Designing a minibinder against a Salinibacterium hongtaonis thioredoxin

Our target was the thiol reductase thioredoxin from Salinibacterium hongtaonis. The site combined a largely hydrophobic stretch of strand with the helices and loops around it, including a C-terminal helix bearing both nonpolar and positively charged side chains. All structures and binding outcomes here were predicted by computer, and none was measured in a laboratory.

The target sequence: MPSVPLTASSFADVIEQNDIVALDFWNNSCAPCRVFAPIFEAASDREPNVFFGTINTEAEQELAGAFGIRSVPTVAIYREGIMVYSRPGVPSRTELRRLIATIRDLDMQSIREKLAAR

The starting minibinder, 87 residues long: MLDKEIKKVLKEYKKYLRKNKKKFSKEGKKLAKEFNKLDIDELSFERLKKFIYILLLIFKEIKSPEFEKLSKKIQKLQKKLIQELIQ

Computed backbone of the complex, before any changes:
Amino acid sequence: MPSVPLTASSFADVIEQNDIVALDFWNNSCAPCRVFAPIFEAASDREPNVFFGTINTEAEQELAGAFGIRSVPTVAIYREGIMVYSRPGVPSRTELRRLIATIRDLDMQSIREKLAAR
Amino acid sequence: MLDKEIKKVLKEYKKYLRKNKKKFSKEGKKLAKEFNKLDIDELSFERLKKFIYILLLIFKEIKSPEFEKLSKKIQKLQKKLIQELIQ
Repeated sequence: MPSVPLTASSFADVIEQNDIVALDFWNNSCAPCRVFAPIFEAASDREPNVFFGTINTEAEQELAGAFGIRSVPTVAIYREGIMVYSRPGVPSRTELRRLIATIRDLDMQSIREKLAAR
Repeated sequence: MLDKEIKKVLKEYKKYLRKNKKKFSKEGKKLAKEFNKLDIDELSFERLKKFIYILLLIFKEIKSPEFEKLSKKIQKLQKKLIQELIQ
């Protein structure tokens, strides 16, 4: 499935409705973003049950600001409505695949238990 | 320390929402009221998830520099908290 452009109006519902959401923060003046885009799209075609969204930081300046995005591209991943990964850079196809696998394997029950004990 | 910082920012959100109540639409007032009812002294996974979802919905309605600054703080702190728990 192709990735989906997100805006401030769609963002919250996407995070709420999908178990895993992968995000590509990008802009038009960013040459590394053009290198990453096909890697992200290939993952969107390969990874089942992951929502792939793109955020144009120039069009969505306030949304990007709310996330403290200072560098593009940035990959962020939500699992069960919580951001579990956020890092700038251009991961390879293999690195992105491994990252998503790691997120799928997170012990969310352990996270819940640790939070409850605090 | 991190729990205290998160709770402090959530208290700042409650204060901001109450102070700016008249700026909200009917939907925004409802969301602000819902946020203000949440217990910020307990940071269970389900409560944290609900905080984030409601904040994102309110962000959709109000895009102010003040709210953006608070949102940036909570996202940064939430990221640190989750990274600590993932280990």

The binder met the target mainly through its third and fourth helices. Each variant was made from, and compared with, the best design so far, which we will call the template.

We began with L43D, in the binder loop before helix 3, and it underperformed badly in silico. The leucine had only grazed target L115, yet with aspartate the binder could not be placed reliably. A charge may have been unwelcome near that nonpolar surface, but so faint a contact hardly explained so large an effect.

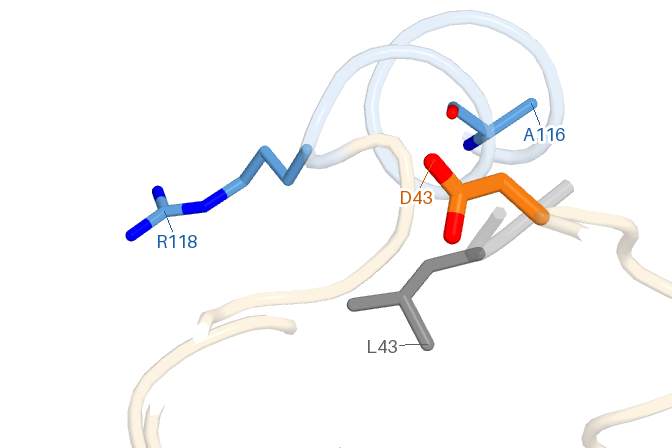
L43D is shown near target A116 and R118, with the old side chain in gray, the new one in orange and target residues in blue. Throughout, dashed lines are the polar contacts of just the one model drawn; the description keeps to bonds found in a majority of the models.

F45I, in helix 3, brought a large predicted loss. The phenylalanine had rested against target E80, I82, M108, I111 and R112, spanning the strand and the C-terminal helix. Isoleucine gave no dependable model of the complex. It is hydrophobic too, but smaller and branched near the backbone, so it probably could not cover the same surface.

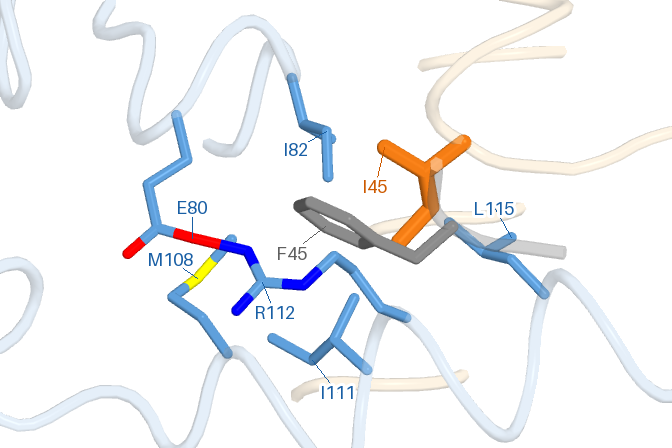
F45I is shown among target E80, I82, M108, I111, R112 and L115.

Farther along helix 3, F59M outperformed the template in silico by a wide margin. Phenylalanine had touched target A8, E62, L63 and A66, whereas methionine kept only L63 and A66. Binder I86 also lost contact with target V84. The gain therefore did not come with a broader set of contacts; perhaps the flexible methionine fitted more comfortably than a rigid ring. This variant became the template.

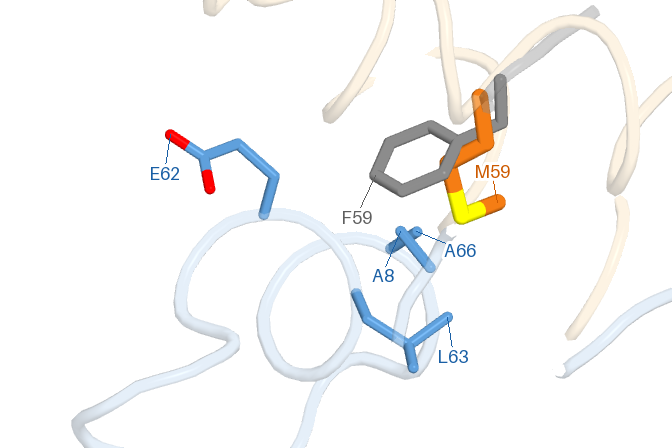
F59M is shown with target A8, E62, L63 and A66.

F45W was predicted to be tolerated, with essentially no change overall. Tryptophan kept the phenylalanine's partners, reached target L115 and formed a hydrogen bond to the backbone of target E80. Among the shifts elsewhere, binder I52 met target I82, while binder I86 left target I111. The site seemed to have room for a larger ring without rewarding it, and the template kept F45.

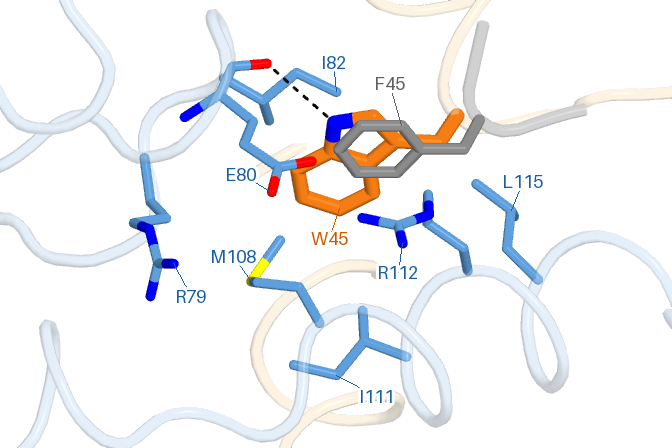
F45W is shown amid target R79, E80, I82, M108, I111, R112 and L115.

Y53D/L56T/K79P, spread over helices 3 and 4, was predicted to be severely damaging. In the template, Y53 had lain against target A12 and E16 and hydrogen-bonded to target D13. Binder L56 had met target F11, A12 and F67, and binder K79 had touched target S86. The variant had no trustworthy bound arrangement. Smaller polar residues may have stripped packing from helix 3, and proline may have distorted helix 4, but these effects could not be separated.

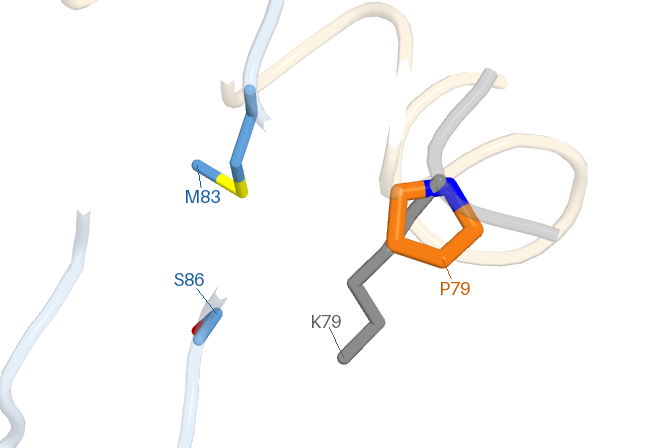
K79P is shown near target M83 and S86, with the variant laid onto the template's pose.

With L43V/E46D/L57W, the result was a large predicted loss. Binder L43 had skimmed target L115, binder E46 had formed a salt bridge with target R112, and binder L57 had leaned on target A12. The new complex was too uncertain to read. The shorter aspartate might have fallen short of the arginine, or tryptophan might have been too bulky, though no single mutation could take the blame.

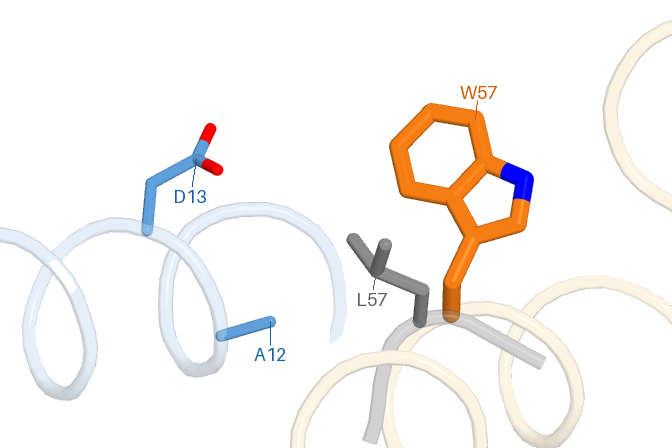
L57W is shown beside target A12 and D13, with the variant superimposed on the template's pose.

L57Y, on its own in helix 3, greatly underperformed in silico. Where leucine had covered target A12, tyrosine left no convincing placement of the binder. Together with the preceding variant, this suggested that large aromatic rings suited the position poorly, although only tyrosine was tested alone.

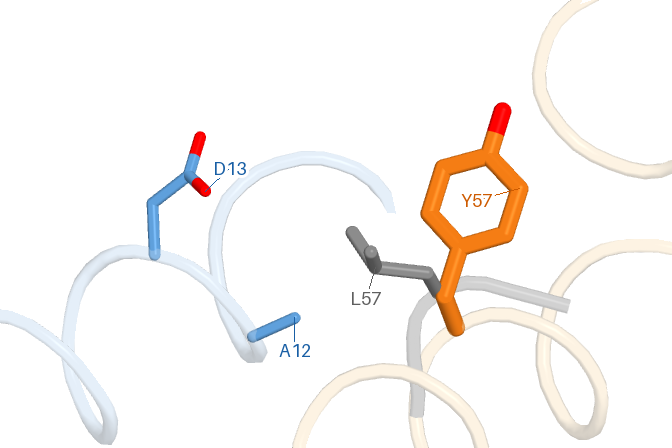
L57Y is shown beside target A12 and D13, with the variant overlaid on the template's pose.

Near the end of helix 4, L85D was predicted to be highly damaging. Leucine had nestled against target I111, K114 and L115, with a hydrogen bond from its backbone to that lysine. No reliable complex emerged with aspartate. A nearby lysine might seem to invite an acid, but the position apparently depended more on nonpolar packing.

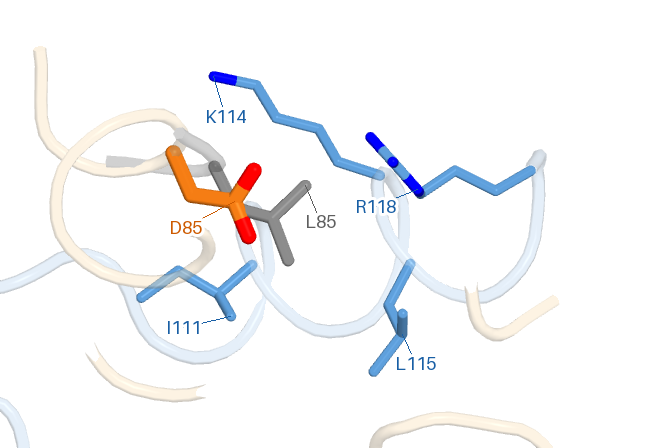
L85D is shown with target I111, K114, L115 and R118.

K72Y, also in helix 4, performed about as well as the template in silico. The lysine had touched target G68, shared a backbone hydrogen bond with target A66 and sat near the positive charge of target R70. Tyrosine removed that pairing of like charges and lay against target F67 and G68. However, the hydrogen bond disappeared, as did the contact of binder Q75 with target F67. These changes may have cancelled out, and K72 stayed.

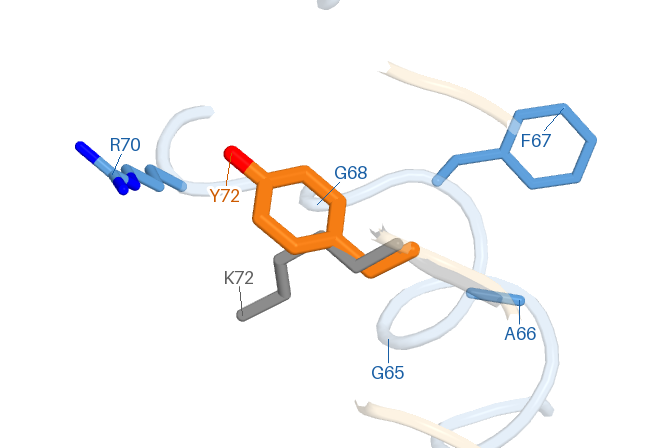
K72Y is shown alongside target G65, A66, F67, G68 and R70.

Back in the loop before helix 3, S44V produced a steep predicted loss. Serine had made only glancing contact with target L115, and the valine variant could not be positioned with confidence. The contacts did not account for this. Serine often caps the start of a helix, so one possibility was a disturbance of the binder's own structure.

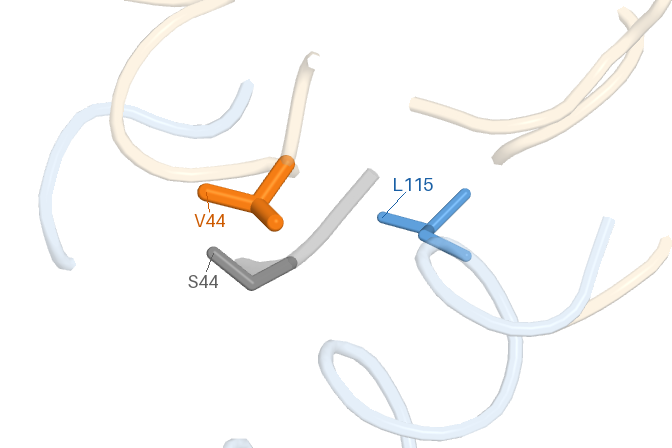
S44V is shown near target L115.

K79F, in helix 4, was predicted to be advantageous. Lysine had reached only target S86, while phenylalanine stretched along target M83, V84, Y85 and S86. Covering this largely hydrophobic strand plausibly outweighed the contacts lost elsewhere: binder S71 and the backbone of binder K72 gave up their interactions with target A66, although K72 now packed against it, and binder L81 left target L115. The mutation joined F59M in the template.

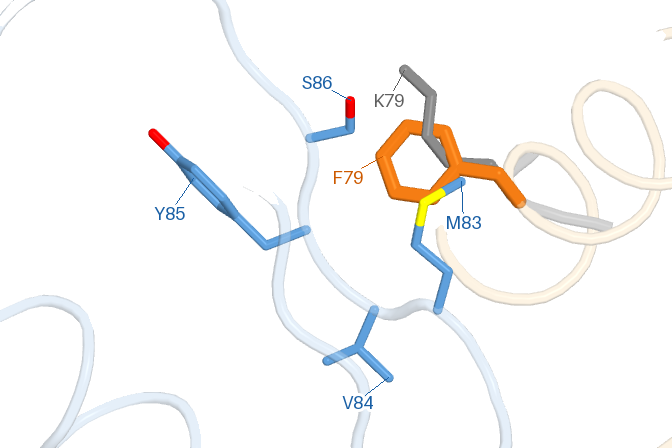
K79F is shown against target M83, V84, Y85 and S86.

F45E, in helix 3, underperformed drastically in silico. The ring's neighbours had included target I82, M108 and I111, and glutamate yielded no credible bound structure. Placing a charge among those hydrophobic residues, close to target E80, was probably costly even with target R112 nearby. Of the replacements tried here, only the aromatic one was tolerated.

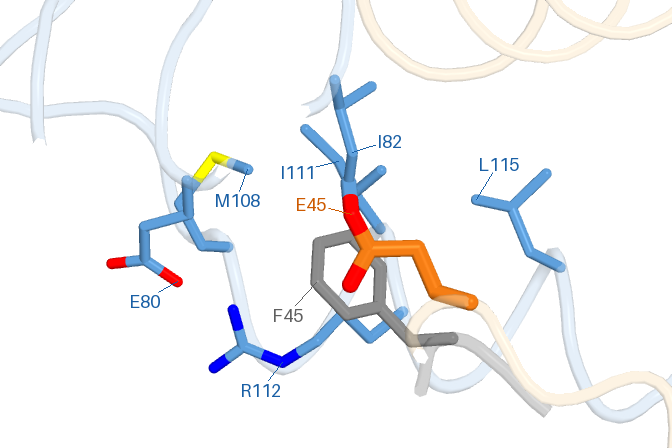
F45E is shown among target E80, I82, M108, I111, R112 and L115.

D3E/F79L/L85I, in helices 1 and 4, delivered a predicted gain. Binder E3 preserved the aspartate's salt bridge with target R118. Binder L79 kept target M83, V84 and Y85 but released S86. Binder I85 retained target I111, K114 and L115 and added R118, while losing the backbone hydrogen bond to K114.

Elsewhere, binder S71 and the K72 backbone recovered their interactions with target A66, and binder L81 returned to target L115, though binder Q83 lost a hydrogen bond to the backbone of target V84. Helix 4 may have settled more evenly, but no mutation could be credited individually. All three entered the template.

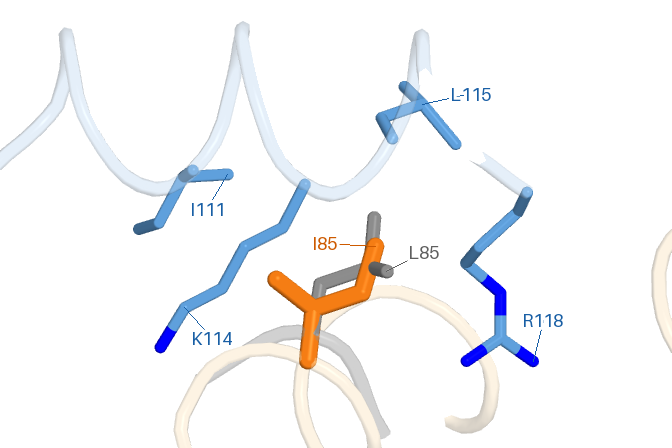
L85I is shown with target I111, K114, L115 and R118.

R18K, in helix 1, was predicted to be neutral. Neither side chain made a lasting contact with the target, and both carry a positive charge, which probably explained the indifference. The template kept R18.

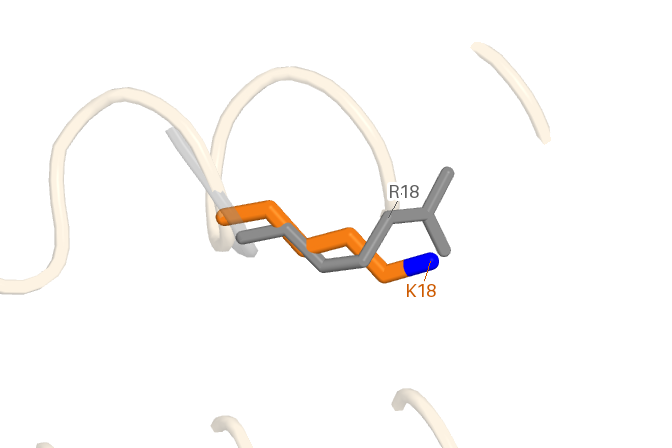
R18K is shown with no target residue close enough to draw.

The charge reversal E68K, in helix 4, made little difference in silico. Glutamate had brushed target Q61, E62, G65 and A66. Lysine settled against target E62 and G65 and formed a salt bridge with the former, while binder M59 lost target L63. That loss may have offset the new charge pair, and the mutation was not retained.

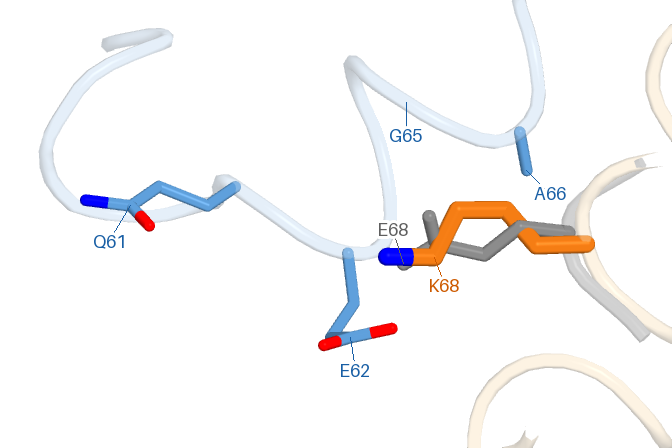
E68K is shown near target Q61, E62, G65 and A66.

K63R, in the loop between helices 3 and 4, was predicted to be tolerated but no better. Both residues touched target E62, and arginine added a salt bridge. Water competes for surface charges, which may be why this bridge brought no evident benefit. The template was unchanged.

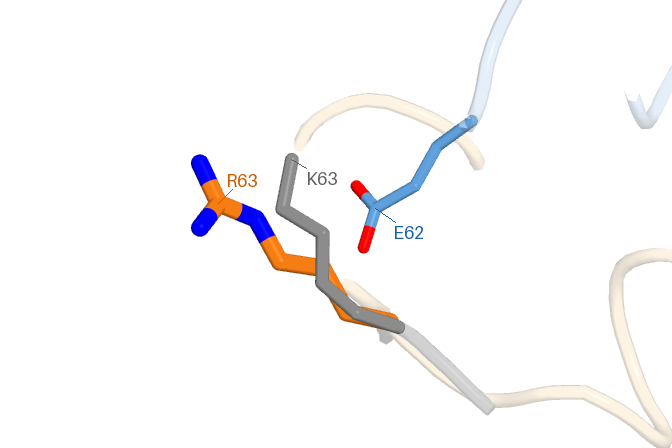
K63R is shown beside target E62.

I85S, near the end of helix 4, underperformed the template in silico. Isoleucine had engaged target I111, K114, L115 and R118, whereas serine reached only I111. Helix 3 contacts also shifted, with binder F45 and L48 gaining target L115, and binder L48 and K49 losing target I82. The small polar side chain probably left too much of the target's C-terminal helix uncovered, and I85 stayed.

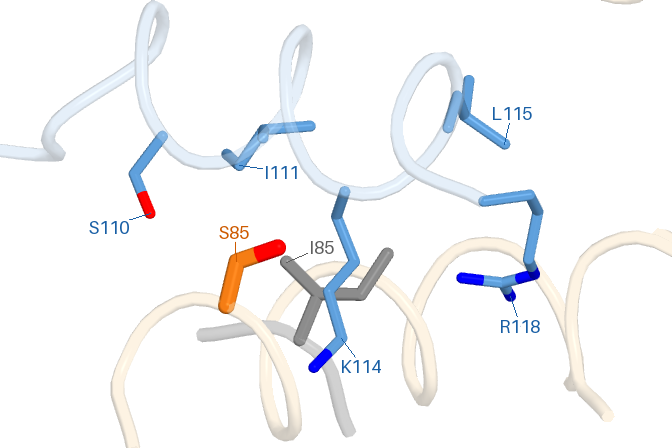
I85S is shown with target S110, I111, K114, L115 and R118.

The best design overall carried D3E/F59M/K79L/L85I relative to the start. It far outperformed the starting binder in silico, and its interface was predicted with confidence.

Its sequence: MLEKEIKKVLKEYKKYLRKNKKKFSKEGKKLAKEFNKLDIDELSFERLKKFIYILLLIMKEIKSPEFEKLSKKIQKLQLKLIQEIIQ

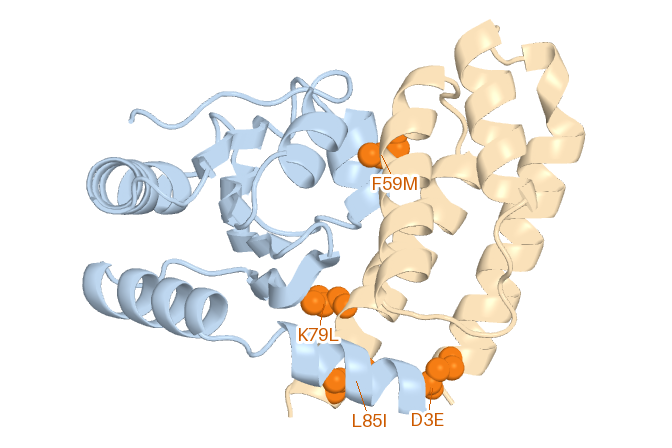
The final complex is shown with the target in pale blue, the binder in pale orange and the side chains that differ from the start as orange spheres.

So what did this target want from a binder? The predictions favored well-fitted hydrophobic side chains along helices 3 and 4. On helix 3, that meant an aromatic ring at 45 between the target's strand and C-terminal helix, leucine at 57 against target A12, and methionine over phenylalanine at 59, beside target L63. Binder Y53 and L56 covered the target's N-terminal helix, though neither was tested alone. On helix 4, the predictions favored leucine or phenylalanine at 79, along target M83 to Y85, and isoleucine or leucine at 85, against target I111 and L115.

Salt bridges to target R112 and R118 persisted in the best design, while new ones to target E62 brought no predicted gain. The changes to avoid in the binder, according to the predictions, were isoleucine or glutamate at 45, tyrosine at 57, small polar or acidic residues at 85, and L43D or S44V in the loop before helix 3, which proved sensitive despite scarcely meeting the target.